An AMP-binding protein from Staphylococcaceae poses a familiar chemical problem: its surface mixes oily side chains with polar groups and charges. A binder can gain by covering the former, but it must compensate any polar group that it cuts off from water.

The target sequence is MKDIVYSLIENEKNYPDQIAIRHNDETINYRELNQYTNRLAELIKDSQSPLIVYGHMSPYMIVGMLASLKAGCGYVPIDVSMPEDRISSIIEKVEPDYTLNTTESLLDIKHNHIFDLNIFNDMDTS

The starting minibinder, 66 residues long, is MDIEIVVVGKGGNFYAIEVKTDEDDFSPEIEKKVLEKAKEIRKKDPNAKVFAVIFSKHLVLFEFVD

A model of the two together, with the target as the first chain:
């Protein structure tokens, strides 16, 4: 996975407007991908545990995974279909510091700071 | 062309299909093989969430496989 981070940096430099992540009509190009992953990696840089990445087949699931690689903390993806008791089991074992919630649903995870997708929108206004 | 299946997260049933090729990432052969691998994964895990990581000559593409 470290080779992937290097490729992201080179592709932003050479192909910033090329699509990096695609699901149907939802796309993220390399400029956006590096911008978003750098933002999230900075927010979680002090994490002592893997990042929880919660959602379904959103391109932002991959943003979360790649940001965790940039931050060096690793990740644990959780799909929306996972039963709550299994989610609780994972949370107890992982003891995450942070979660990226890629959905519009409320997520309540004990002892955890939860980011939603608006952290990426604020980059355009900053 | 090299194709491998990587389990990303058993708890979330996420899988990555890694494809390495010297060609462009638009080849119909790549798409066909990715779909075939996704079917193999879903035989064992019908709820699998699958994406491809395609390393072409110049680009890396992440693509979710329905």
């Amino acid at each position: 996975m470290k080779d992937i981070v290097y490729s992201l940096i080179e592709n932003e430099k050479n192909y910033p407007d090329q699509i990096a992540i695609r699901h149907n009509d939802e796309t993220i190009n390399y400029r956006e991908l590096n911008q978003y992953t750098n933002r999230l990696a900075e927010l979680i840089k002090d994490s002592q545990s893997p990042l929880i990445v919660y959602g379904h087949m959103s391109p932002y699931m991959i943003v979360g995974m790649l940001a965790s690689l940039k931050a060096g903390c690793g990740y644990v993806p959780i799909d929306v279909s996972m039963p709550e008791d299994r989610i609780s089991s994972i949370i107890e074992k992982v003891e995450p510091d942070y979660t990226l919630n890629t959905t519009e649903s409320l997520l309540d995870i004990k002892h955890n700071h939860i980011f939603d997708l608006n952290i990426f929108n604020d980059m355009d206004t900053s | 062309m090299d194709i491998e299946i990587v389990v990303v997260g058993k708890g979330g049933n996420f899988y990555a299909i890694e494809v390495k090729t010297d060609e462009d990432d638009f080849s119909p052969e790549i798409e066909k093989k990715v779909l075939e691998k996704a079917k193999e994964i879903r035989k064992k895990d019908p709820n699998a969430k699958v994406f491809a990581v395609i390393f072409s000559k110049h680009l890396v593409l992440f693509e979710f496989v329905d």

All structures and outcomes here are computed rather than measured, with each change in binding reflecting how a prediction rates the variant's interface. Each trial mutates the binder of the reference, meaning the best design so far.

Q: Trial 1 makes the loop mutations K10P+H58N. How does it compare with the start?

A: It scores above the start and becomes the reference. K10 has no stable partner, whereas P10 rests against target V76 and I90. N58 trades the histidine's packing on target Y15 for a backbone hydrogen bond to target N11. Binder V60 also gains one to N11, while binder E63 loses its salt bridge to target R22. Either mutation could account for the gain.

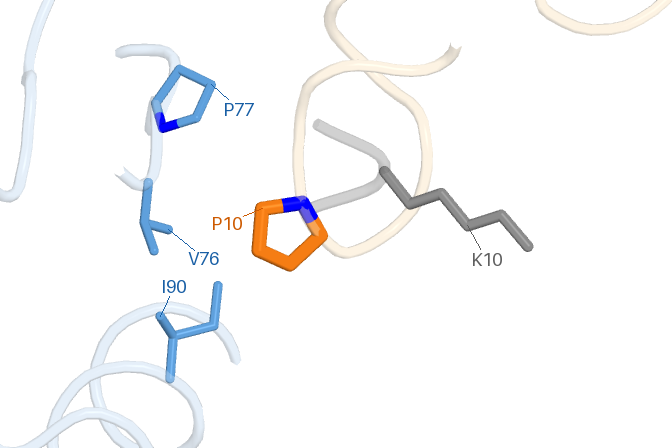
K10P is shown near target V76, P77 and I90, with the old side chain gray, the new one orange and target residues blue. These views use one predicted model apiece and draw its polar contacts as dashes; the text counts only contacts that most of the models share.

Q: What comes of F55I+N58H+L59W in trial 2?

A: This variant scores below the reference. The smaller I55 only grazes target I4, and W59 fails to reproduce the leucine's packing against target N11, Y15 and Y30. Binder positions 58 and 60 both lose their hydrogen bonds to N11. Any of these losses may contribute.

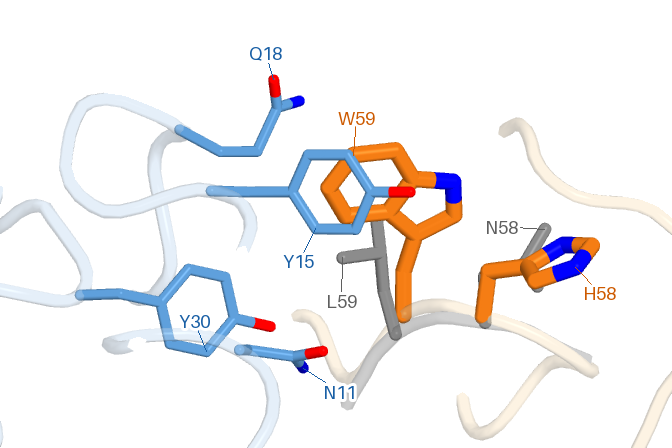
L59W and N58H are shown with target N11, Y15, Q18 and Y30.

Q: Trial 3 makes one loop mutation, V65S. What happens?

A: It scores far below the reference. V65 only brushes target M57, yet the serine variant cannot be placed on the target with confidence. The contacts do not explain so large a drop.

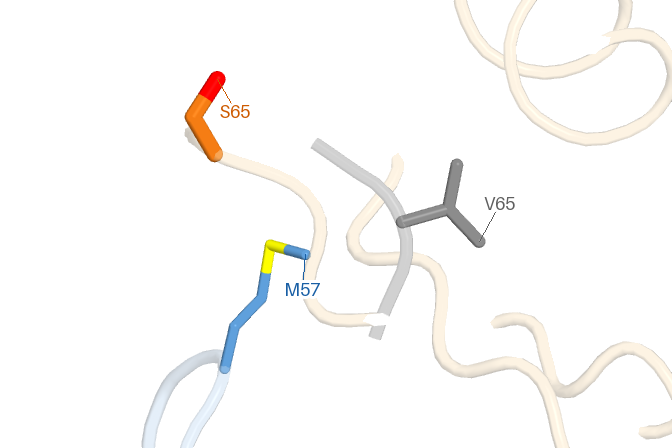
V65S, laid onto the earlier design's pose, is shown beside target M57.

Q: How does V8I+F62S fare in trial 4?

A: The pair lands far below the reference, with no reliable pose. Binder V8, on strand 1, lies against target M65 and Y75. F62, on strand 4, nestles among target I4, I21, I62 and L66 while its backbone pairs with target A20 and R22. A small polar serine probably leaves that oily pocket unfilled, though V8I may contribute.

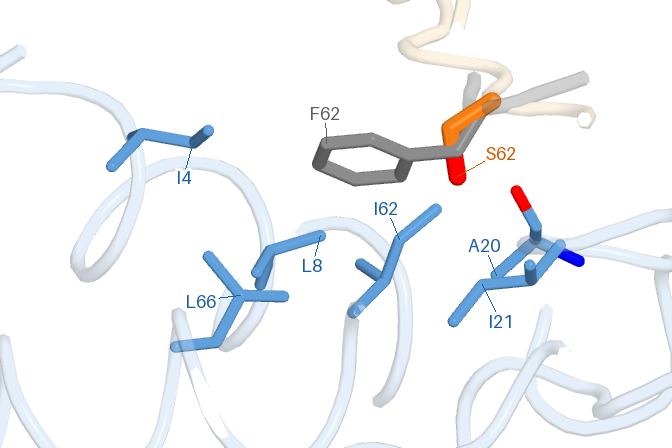
F62S, laid onto the earlier design's pose, is shown among target I4, I21, I62 and L66.

Q: Trial 5 combines P10V+K49H+F62L. Where does it score?

A: Far below the reference, and its placement is uncertain. Binder K49, on strand 3, lies along target H56 and M57 and forms a salt bridge with target D79, which a shorter, mostly neutral histidine is unlikely to match. The packing residues P10 and F62 change too, so the cause is unresolved.

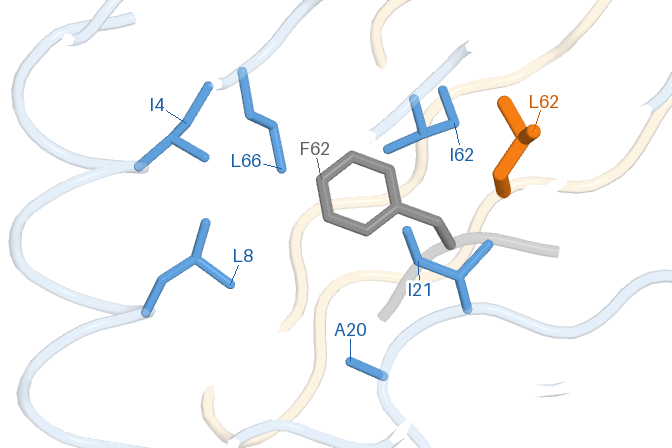
F62L is shown with target I4, I21, I62 and L66.

Q: What does D66M, at the binder's C-terminus, do in trial 6?

A: It scores far below the reference and yields no trustworthy pose. D66 hydrogen-bonds to target H23 and N24. Methionine's side chain is a poor hydrogen-bond partner, which suggests that these polar contacts help secure the chain's end.

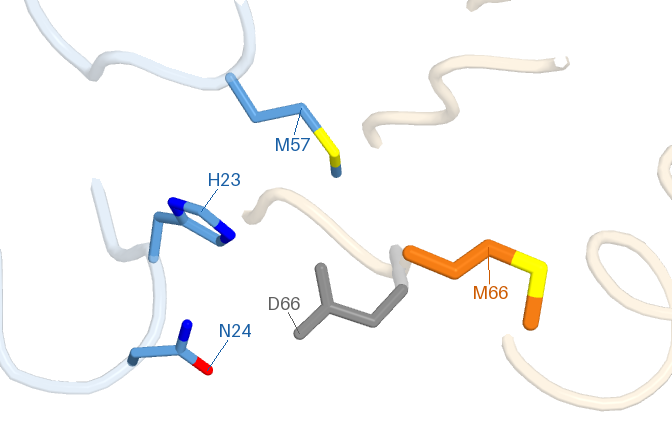
D66M is shown near target H23, N24 and M57.

Q: Trial 7 puts F64E on strand 4. What is the result?

A: The variant falls far below the reference, without a dependable placement. F64 pairs its backbone with target R22 and sets its ring against target H23, M57, S58 and I62. Glutamate would remove that ring and bring a charge into a sheltered spot, both likely costs.

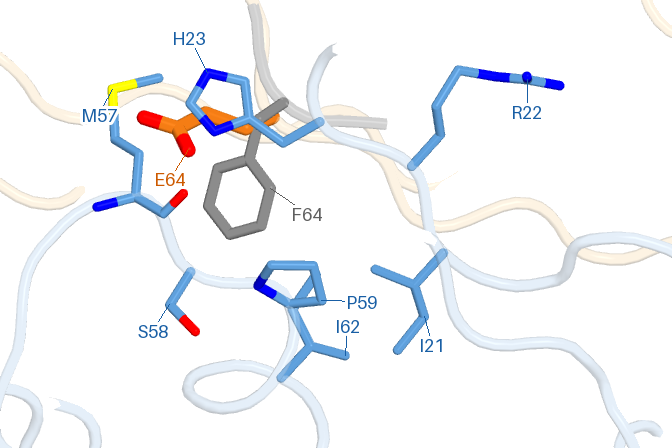
F64E, laid onto the earlier design's pose, is shown with target R22, H23, M57, S58 and I62.

Q: How does trial 8, P10N+V60T, turn out?

A: It scores far below the reference, and no convincing complex emerges. P10 contacts target V76 and I90, and V60 contacts target I4. Both replacements offer polar groups to nonpolar partners, a plausible penalty at either position.

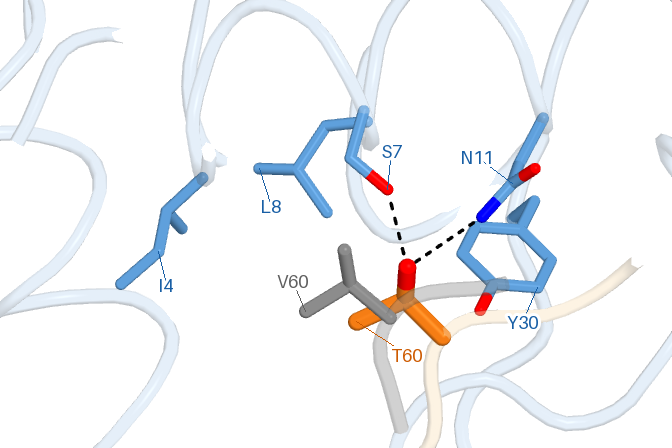
V60T is shown near target I4, N11 and Y30.

Q: Trial 9 makes F14W on strand 2. How does it compare?

A: It scores above the reference and replaces it. Tryptophan keeps the phenylalanine's contacts with target M61, P77 and D79 and also reaches target H56 and M57, while binder F64 picks up target P59. The larger ring probably covers this patch more fully.

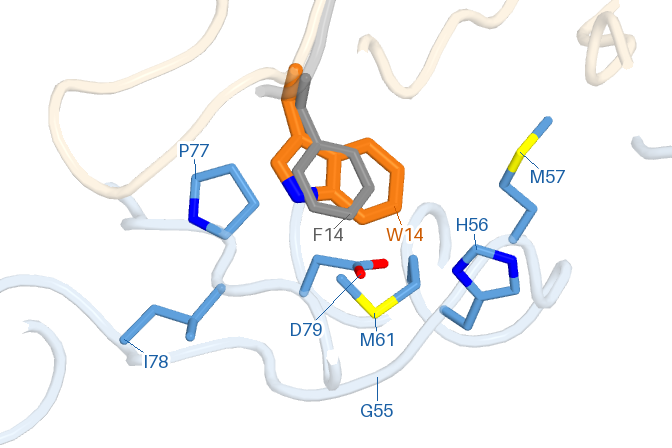
F14W is shown among target H56, M57, M61, P77 and D79.

Q: What follows from L59K+F62I in trial 10?

A: The result is far below the reference. I62 of the binder keeps the backbone pairing but no longer reaches target I4 or L66. K59 retains only target Y15, and binder N58 and V60 lose their hydrogen bonds to target N11. Oily character alone may be insufficient at position 62, although L59K clouds that reading.

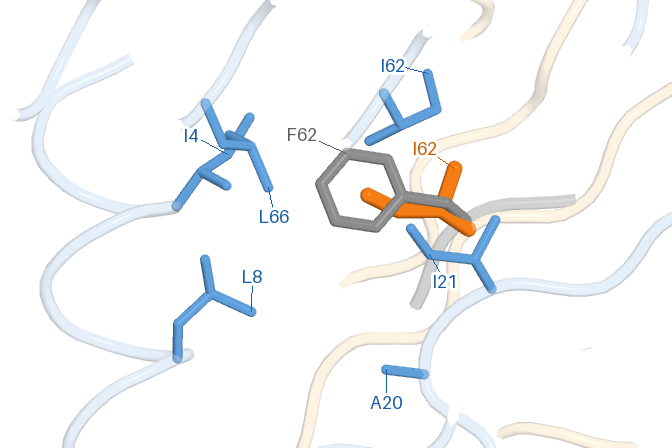
F62I is shown with target I4, I21, I62 and L66.

Q: Trial 11 brings G11V+K49Y+F64L. Where does it stand?

A: It scores far below the reference. Position 11 makes only glancing contact before and after. Y49 hydrogen-bonds to target H56 and D79 but cannot form the salt bridge, while L64 keeps the phenylalanine's partners. Elsewhere, binder W14 loses target H56, and binder N58 and L59 lose their hold on target N11. The missing charge is one candidate cause among several.

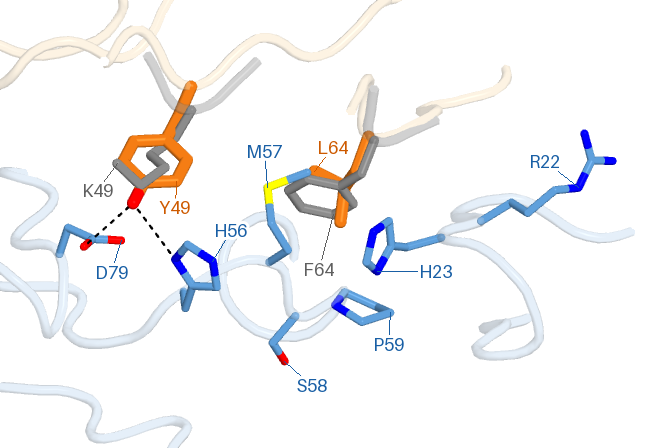
F64L and K49Y are shown with target R22, H23, H56, M57 and D79.

Q: What does G9L+V53A+L61R do in trial 12?

A: It scores above the reference, and all three mutations carry forward. G9 scarcely meets target P77, whereas L9 packs against both P77 and target M65. Position 53 has no steady contact either way. R61 replaces a lightly touching leucine and sits near target R22, a normally unfavorable pairing of like charges. Binder F64 also gains target I21. The added nonpolar packing may explain the gain, but no mutation is tested alone.

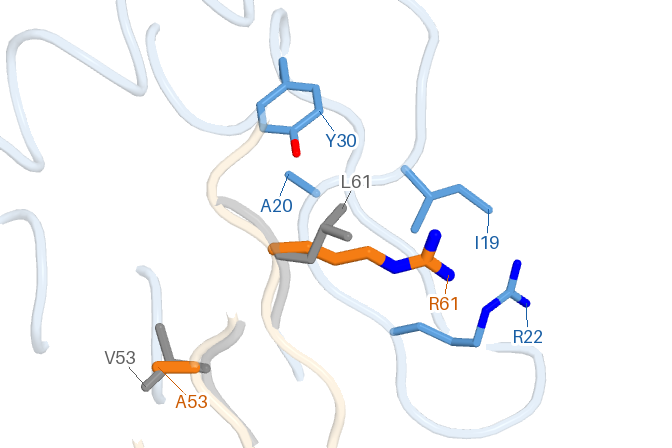
L61R and V53A are shown with target I19, A20, R22 and Y30.

Q: Trial 13 places R42V in the binder's helix. What changes?

A: It scores about level with the reference, which stays. The arginine's faint contact with target M57 disappears, as does the hydrogen bond from binder D66 to target N24. Neither appears essential.

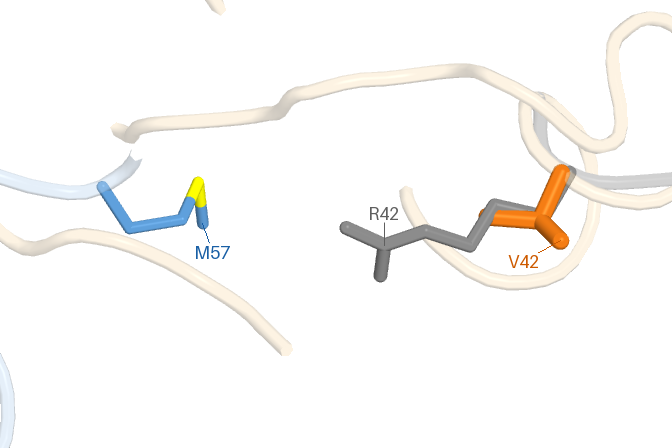
R42V is shown with target M57.

Q: How does V60P fare in trial 14?

A: This mutation scores far below the reference. Position 60 shifts its packing from target I4 to S7 and loses its backbone hydrogen bond to target N11, though the one to target Y30 survives. Proline lacks a backbone NH and fits strands poorly, which may explain the loss.

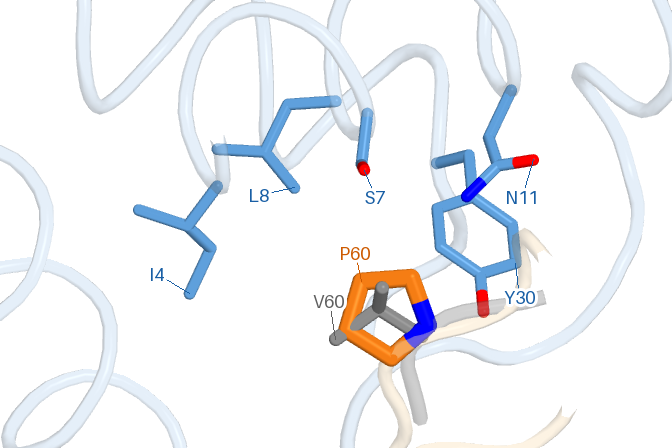
V60P is shown near target I4, S7, N11 and Y30.

Q: Trial 15 joins N58D+R61K+F64I. What is the outcome?

A: The combination comes in below the reference. D58 keeps the backbone bond to target N11, and K61 no longer crowds target R22. I64 keeps its backbone pairing but loses target I21. Farther away, target D79 loses its salt bridge with binder K49 and its contact with binder W14, so the cost may be partly indirect.

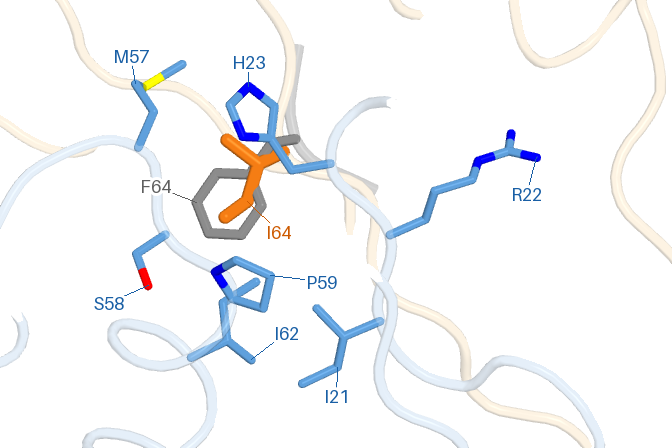
F64I is shown among target I21, R22, H23, M57 and I62.

Q: What does trial 16 show for K49R+F62A?

A: It scores far below the reference, with no credible pose. Arginine preserves the positive charge that faces target D79, whereas alanine removes the ring seated among target I4, I21, I62 and L66. F62A is therefore the likelier cause, though it is not isolated.

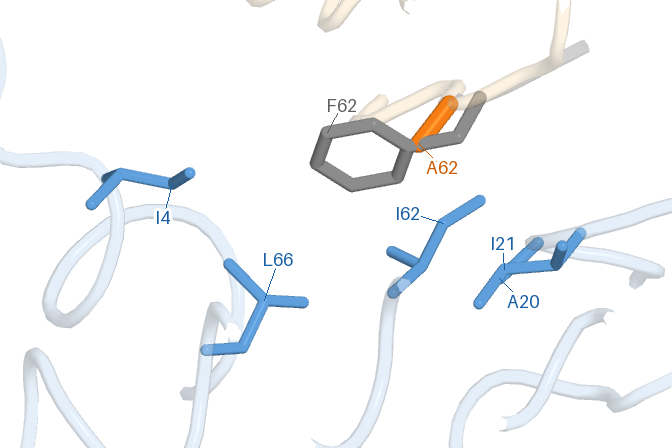
F62A is shown with target I4, A20, I21, I62 and L66.

The best design overall comes from trial 12. It carries G9L+K10P+F14W+V53A+H58N+L61R, scores far above the start, and has a confidently predicted interface.

Its sequence is MDIEIVVVLPGGNWYAIEVKTDEDDFSPEIEKKVLEKAKEIRKKDPNAKVFAAIFSKNLVRFEFVD

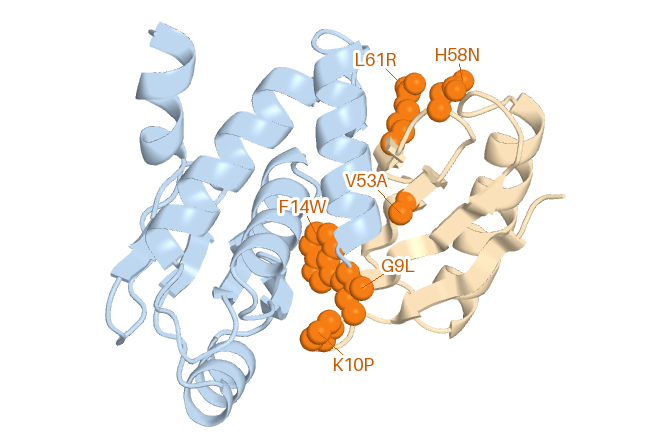
The final complex is shown with the target pale blue, the binder pale orange and the side chains that differ from the start as orange spheres.

The predictions favor a binder whose strand 4 pairs with the backbone of target A20 and R22, with phenylalanines at binder positions 62 and 64. Every variant replacing either scores lower, although only F64E is tested alone. Around this core, they favor tryptophan at 14 and nonpolar packing from binder L9, P10, F51, F55, L59 and V60. The preferred polar contacts are a salt bridge from binder K49 to target D79, backbone hydrogen bonds from binder positions 58 and 60 to target N11, and binder D66 beside target H23.

The predictions argue against small or polar replacements at the oily contacts, proline at 60 and methionine at 66. They also disfavor serine in place of binder V65, so a residue with little visible contact is not necessarily free to change.